# A nanobody against a zinc ribbon protein

A phenylalanine sits beside a proline in a short turn flanked by cysteines. It marks the site studied here, on a zinc ribbon domain-containing protein from a Chloroflexota bacterium.

Target sequence: MTDQRLKFKCWNSDCQEEYSLLRSTEGVRIVLVACPFCGAEAEVDLKPYERRTTPTMRGDKTGEQTTLQLPDVLPTRPRSR

Starting binder, a 123-residue nanobody: QVQLVESGGGLVQAGGSLRLSCAASGSISYIWGMGWYRQAPGKERELVAAIAYDGGTRYADSVKGRFTISRDNAKNTVYLQMNSLKPEDTAVYYCNFLIPSSEYNYGDVEKYWGKGTPVTVSS

The predicted pose of the binder on its target:
């Protein structure tokens, strides 16, 4: 499991700070975090950042790969129930 | 389980200083954020200061320039240096840690609170 530094924008209108956290995106569609400055619980849907690539040929097989292309700052939304 | 131990509160004259400490015990891989909140009688708990994983800080407007949050990551400890104290700073001060859940699918963040340390600033 590989944690990476991700930067988020807090959705709380009274806060709106940017914060960085270590979080893995491996095997996760919805990333759950909390703002360290106001405690607002948040989520980021990673689906909009998925990109499909066609790798180089491997023998007779051709595979499509999905990668993530994240912006510098991820918008967040309130955690759904 | 993670437990938070606060210290450093007490009675102080206006203009004085106090340093609060809060240490976490238990098995912790890393901490997303640490902070101090306070609650005066009859009022809601409010943020005083917070420090994020990357070292970014935030302060309530009422304490900017007087209070400084700092941390010692090796000891899982957060500090609040309170200078130029005023009677309106009188409250119970609580430390707070944000720690990511260990659940496989990243279910919840865990918020841990200390029991509180009273601070009284007399005029």
């Amino acid at each position: 499991m590989t944690d990476q530094r991700l930067k988020f924008k807090c959705w709380n209108s009274d806060c709106q700070e940017e914060y960085s956290l270590l979080r893995s995106t491996e095997g996760v569609r919805i990333v759950l975090v909390a703002c360290p400055f106001c405690g607002a619980e948040a989520e980021v849907d990673l689906k909009p950042y998925e990109r499909r690539t066609t790798p180089t040929m491997r023998g007779d097989k051709t595979g499509e790969q999905t990668t993530l292309q994240l912006p510098d700052v991820l918008p967040t939304r309130p955690r759904s129930r | 389980q993670v437990q938070l131990v606060e210290s450093g509160g007490g009675l102080v004259q206006a203009g004085g200083s106090l340093r609060l400490s809060c240490a976490a015990s238990g098995s912790i891989s890393y901490i997303w954020g640490m902070g101090w909140y306070r609650q005066a009688p009859g009022k809601e708990r409010e943020l005083v200061a917070a420090i994020a994983y990357d070292g970014g800080t935030r302060y309530a407007d009422s304490v900017k320039g007087r209070f400084t949050i700092s941390r010692d990551n090796a000891k899982n400890t957060v500090y609040l240096q309170m200078n130029s104290l005023k009677p309106e700073d009188t409250a119970v001060y609580y430390c707070n840690f944000l720690i990511p859940s260990s659940e496989y699918n990243y279910g919840d963040v865990e918020k841990y609170w200390g029991k509180g340390t009273p601070v009284t600033v007399s005029s």

All structures and binding effects are computed, and none is measured by experiment. Numbering runs sequentially along each chain, not by an antibody scheme, and CDR1 to CDR3 are the nanobody's recognition loops. Each round changes the best design so far and is compared with it. Only improvements are carried forward.

## Round 1

Problem: Suppose G becomes D at position 33, in CDR1. Would the nanobody be a poorer predicted binder?

Solution: Yes, a far poorer one. Glycine grazes target P36, while aspartate leaves the model without a reliable placement for the binder. There is probably little room for a side chain so near the proline ring.

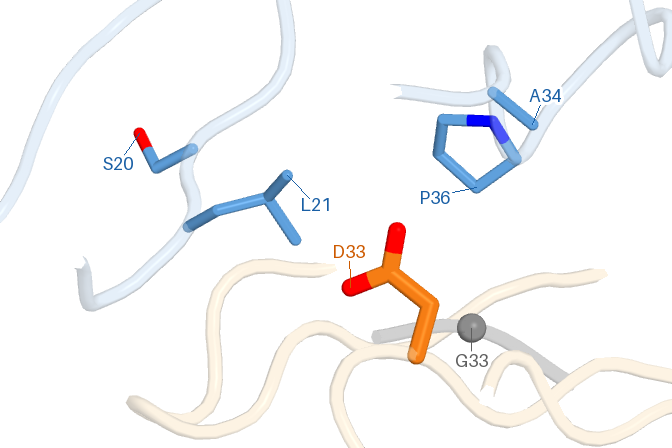
G to D at position 33, with the old residue gray, the new one orange, and target S20, L21, A34 and P36 blue. Each close-up shows one of several predicted models, with close polar atoms joined by dashes; the text counts only contacts that most of the models share.

## Round 2

Problem: Does A to L at position 52, in CDR2, impair predicted binding?

Solution: Yes, severely. Alanine nestles against target P36 and F37, but with leucine no dependable complex emerges. Both side chains are nonpolar, so bulk is the likely trouble.

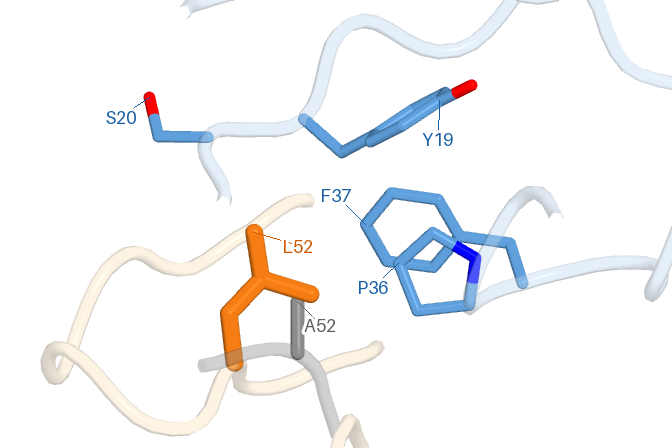
A to L at position 52, with target Y19, S20, P36 and F37.

## Round 3

Problem: Could N to D at position 105, in CDR3, cost the binder some of its modelled grip?

Solution: No, the predicted grip tightens, and this becomes the best design so far. Asparagine has no lasting target contact, whereas aspartate brushes target R79. A negative charge near that positive arginine plausibly adds attraction without adding bulk.

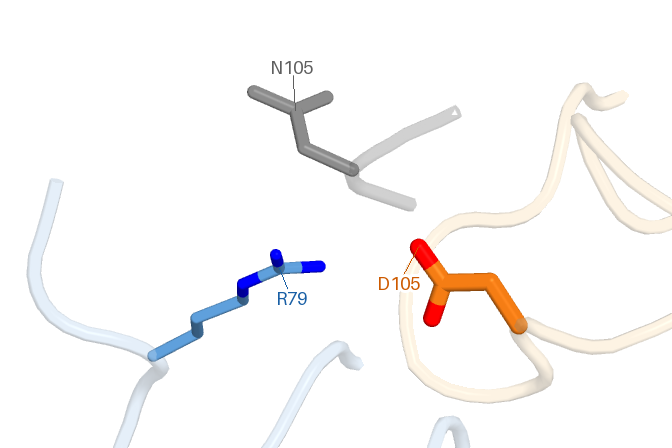
N to D at position 105 beside target R79, with the old binder overlaid on the new pose.

## Round 4

Problem: Is the computed effect on affinity of E to Y at position 110, in CDR3, positive, negative or null?

Solution: Strongly negative in the prediction. Neither residue steadily touches the target, so direct contacts do not explain it. The binder shifts: its W32 leaves target A34 and P36 for R23 and V33, and its Y53 loses a hydrogen bond to the backbone of target S20.

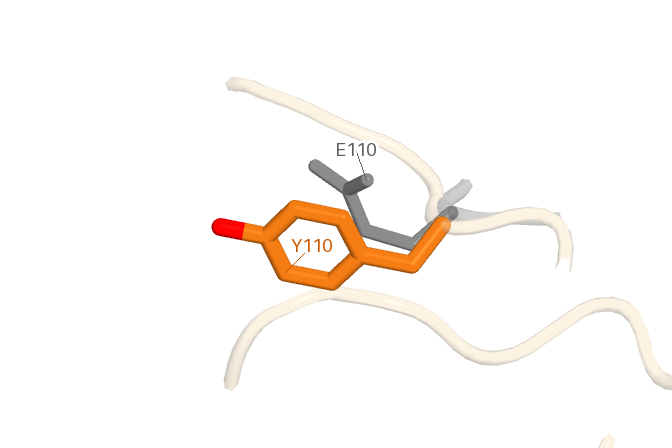
E to Y at position 110, with no target residue near enough to draw.

## Round 5

Problem: Does D to G at position 105 improve complementarity at the modelled interface?

Solution: No, predicted binding worsens, so D105 stays. Glycine gives up the light contact with target R79 and forms backbone hydrogen bonds with target S24 and L32. Binder W32 and Y53 lose the same contacts as in round 4 as the pose moves. With aspartate ahead of both asparagine and glycine, its charge seems useful.

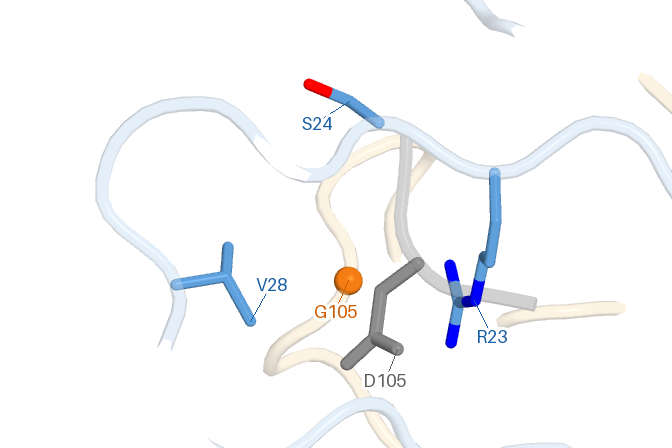
D to G at position 105, with target R23, S24 and V28.

## Round 6

Problem: Evaluate the effect of V to H at position 109, in CDR3, on predicted affinity.

Solution: Predicted affinity decreases sharply. Valine rests on target A34 while its backbone hydrogen-bonds to target E41. Histidine touches both but loses that bond, and binder G107 loses its bond to target R79. The larger, more polar ring may push this stretch of backbone out of line.

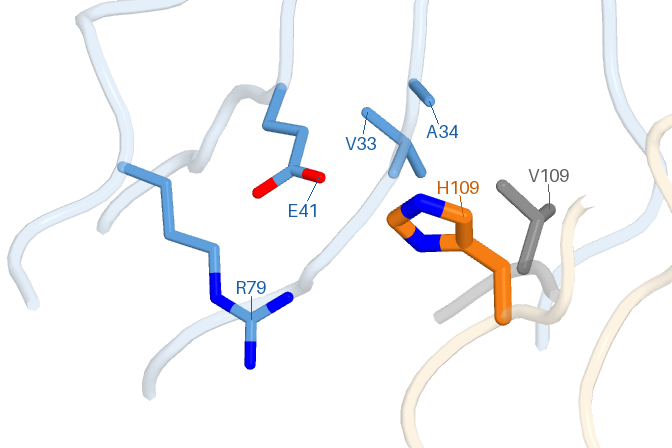
V to H at position 109, with target V33, A34, E41 and R79.

## Round 7

Problem: Suppose G becomes F at position 107, in CDR3. Would predicted binding be poorer?

Solution: Yes, poorer. Glycine's backbone hydrogen-bonds to target R79. Phenylalanine instead lies against target L32, V33 and R79, and the bond from binder V109 to target E41 also disappears. Added nonpolar contact apparently fails to repay the lost backbone bonds.

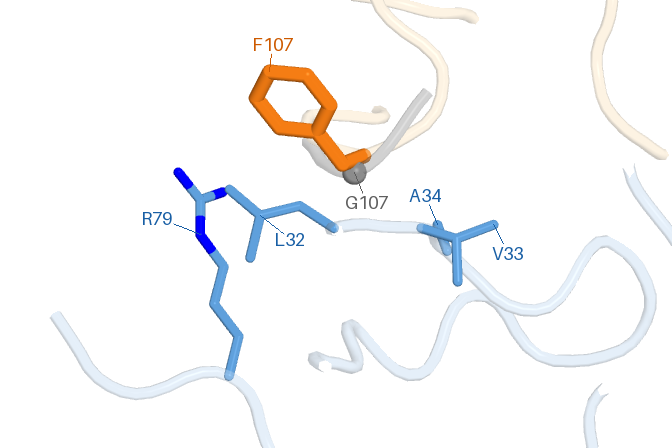
G to F at position 107, with target L32, V33, A34 and R79.

## Round 8

Problem: Does Y to D at position 53, in CDR2, impair modelled binding?

Solution: Yes, predicted binding is impaired. Tyrosine leans on target P36 and hydrogen-bonds to the backbone of target S20. Aspartate trades these for a salt bridge with target R5, and the binder moves, its W32 parting from target A34 and P36. The new charge pair seems to come at the expense of the wider fit.

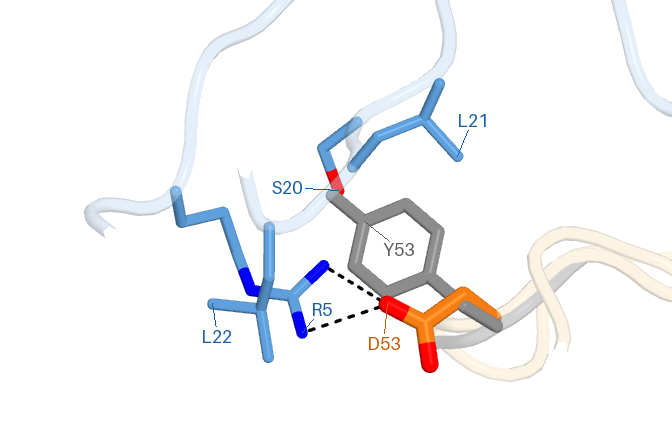
Y to D at position 53, with target R5, S20, L21 and L22.

## Round 9

Problem: Could A to V at position 50, in CDR2, cost the binder some predicted grip?

Solution: Yes, the modelled grip loosens greatly. Both residues meet target F37, but with valine the binder settles differently: its Y30 reaches target D3 and L22, while its W32 and Y53 lose hydrogen bonds to the target backbone. Valine's branched side chain probably needs more space than the phenylalanine leaves.

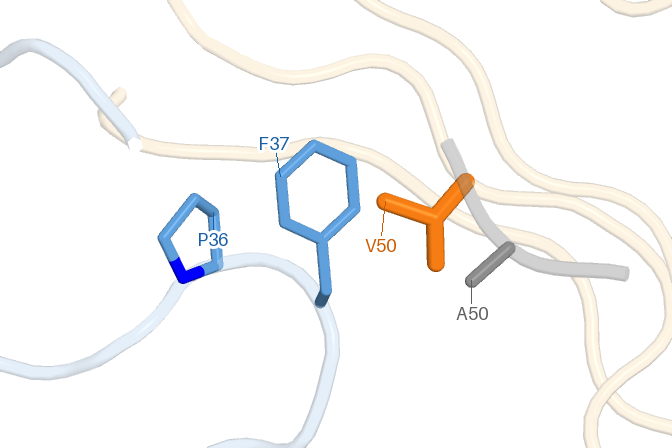
A to V at position 50, with target P36 and F37.

## Round 10

Problem: Is the predicted effect on affinity of L to N at position 98, in CDR3, positive, negative or null?

Solution: The computed effect is negative and large. Leucine sits against target P36 and G39, whereas asparagine only skims target C35, P36, C38 and G39. A polar amide likely covers this turn less well than leucine's hydrocarbon does.

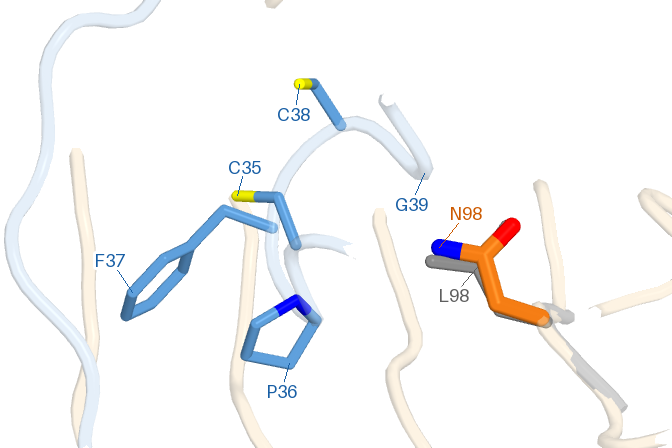
L to N at position 98, with target C35 through G39.

## Round 11

Problem: Does G to I at position 33 improve complementarity at the computed interface?

Solution: No, predicted binding becomes far worse. Glycine's light touch on target P36 gives way to a complex that cannot be modelled with confidence. A nonpolar side chain fares like the charged one in round 1, which points to lack of space.

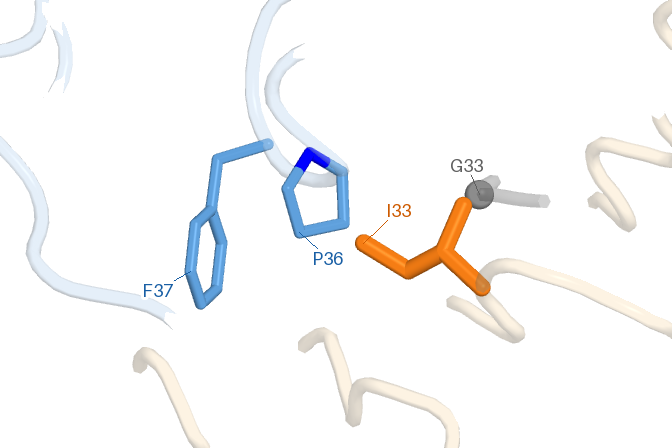
G to I at position 33, with target P36 and F37.

## Round 12

Problem: Evaluate the effect of W to Y at position 32, in CDR1, on computed affinity.

Solution: Predicted affinity falls steeply. Both residues contact target A34 and hydrogen-bond to its backbone. Tyrosine gains target L21 and a hydrogen bond to target R23, but lets go of P36. Binder Y106 also loses its backbone pairing with target A34. Tryptophan's broader ring system may span this patch better.

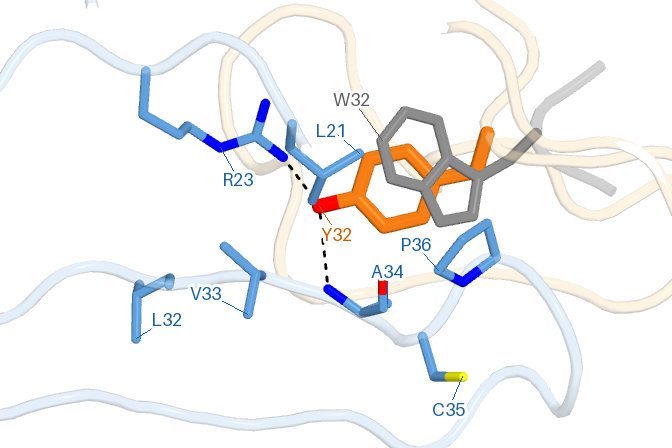
W to Y at position 32, with target L21, R23, A34 and P36.

## Round 13

Problem: Suppose L becomes Y at position 98. Would the nanobody be expected to bind more poorly?

Solution: Yes, it is a poorer predicted binder. Tyrosine keeps leucine's contacts with target P36 and G39 and adds hydrogen bonds to the target backbone at C38 and G39. However, binder Y53 and V109 lose their bonds to target S20 and E41. Together with round 10, this suggests that a medium-sized nonpolar side chain fits best.

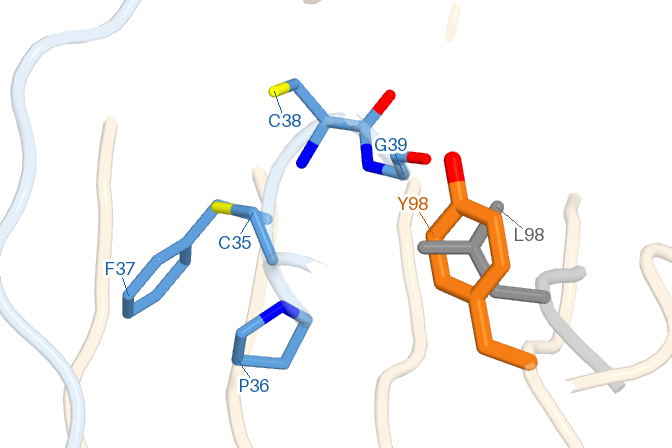
L to Y at position 98, with target C35 through G39.

## Round 14

Problem: Does I to W at position 51, in CDR2, impair predicted binding?

Solution: Yes, it does. Either residue makes only glancing contact with target P36, and the hydrogen bond to the backbone of target S20 passes from binder Y53 to D54. These small differences do not clearly explain the loss.

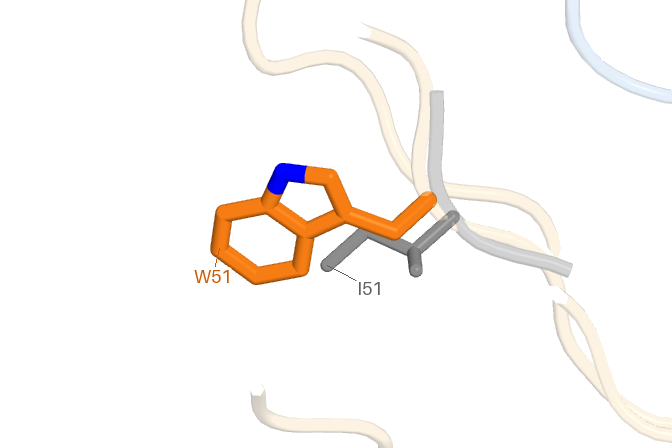
I to W at position 51, with no target residue close enough to show.

## Round 15

Problem: Could G to I at position 107 cost the binder some modelled grip?

Solution: Yes, the predicted grip loosens a great deal. Isoleucine contacts target L32, V33, E41, A42 and R79, but glycine's backbone bond to R79 is gone. So are the backbone bonds of binder Y106 and V109 to target A34 and E41. As with phenylalanine, a bulky side chain probably holds the loop's backbone away from its partners.

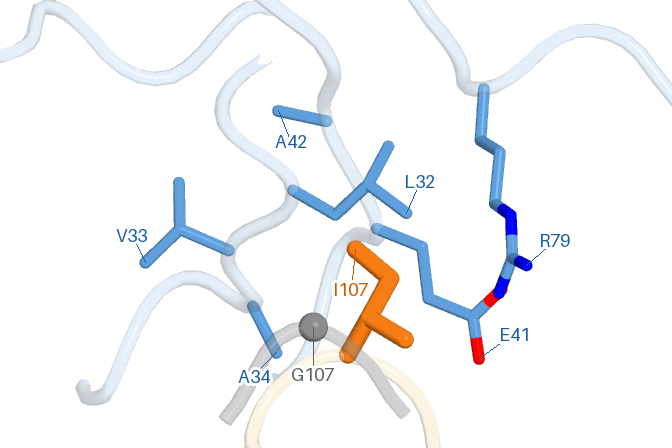
G to I at position 107, with target L32, V33, E41, A42 and R79.

## Round 16

Problem: Is the computed effect on affinity of G to A at position 56, in CDR2, positive, negative or null?

Solution: The predicted effect is positive, and the change is kept. Both residues just graze target F37, while nearby binder R58 gains a hydrogen bond to the backbone of target E18. Alanine is less flexible than glycine and may steady the loop, though its own contact does not explain the gain.

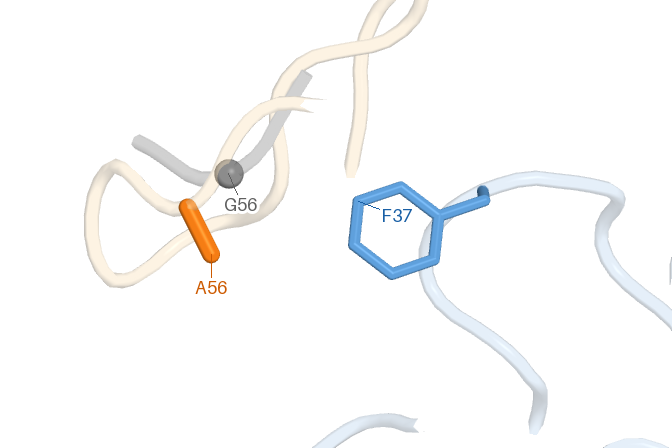
G to A at position 56, beside target F37.

## The resulting design

The overall best design carries N to D at position 105 and G to A at position 56. It is predicted to bind far better than the starting nanobody, with moderate confidence in the modelled interface.

Final sequence: QVQLVESGGGLVQAGGSLRLSCAASGSISYIWGMGWYRQAPGKERELVAAIAYDGATRYADSVKGRFTISRDNAKNTVYLQMNSLKPEDTAVYYCNFLIPSSEYDYGDVEKYWGKGTPVTVSS

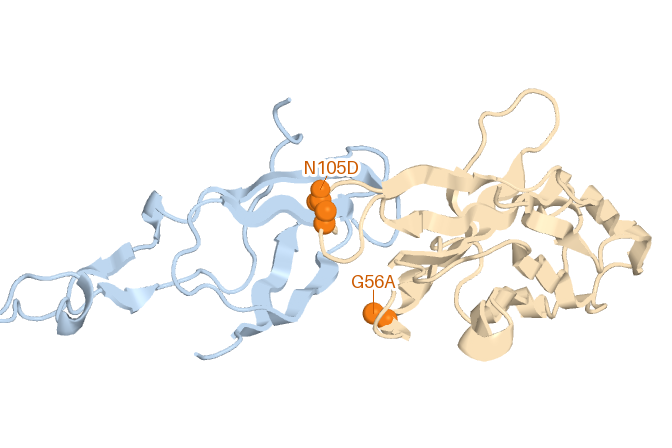
The final complex, with the target pale blue, the binder pale orange and its changed side chains, A56 and D105, as orange spheres.

## What this target wants

The predictions favor a close nonpolar fit around target A34, P36, F37 and G39. On the binder, that means a broad tryptophan at 32, small alanines at 50 and 52, leucine at 98 and compact valine at 109. Glycine is preferred at 33, and alanine over glycine at 56.

They also favor hydrogen bonds involving backbone: binder W32 and Y106 with target A34, binder Y53 with target S20, binder G107 with target R79, and binder V109 with target E41. Opposite charges complete the final model, where binder R58, D105 and D108 pair with target E17, R79 and R81, respectively.

The predictions argue against adding bulk at binder positions 33, 50, 51, 52, 107 and 109, removing the charge at 105, or replacing E110 with tyrosine. Above all, they disfavor new contacts gained at the cost of the existing backbone hydrogen bonds.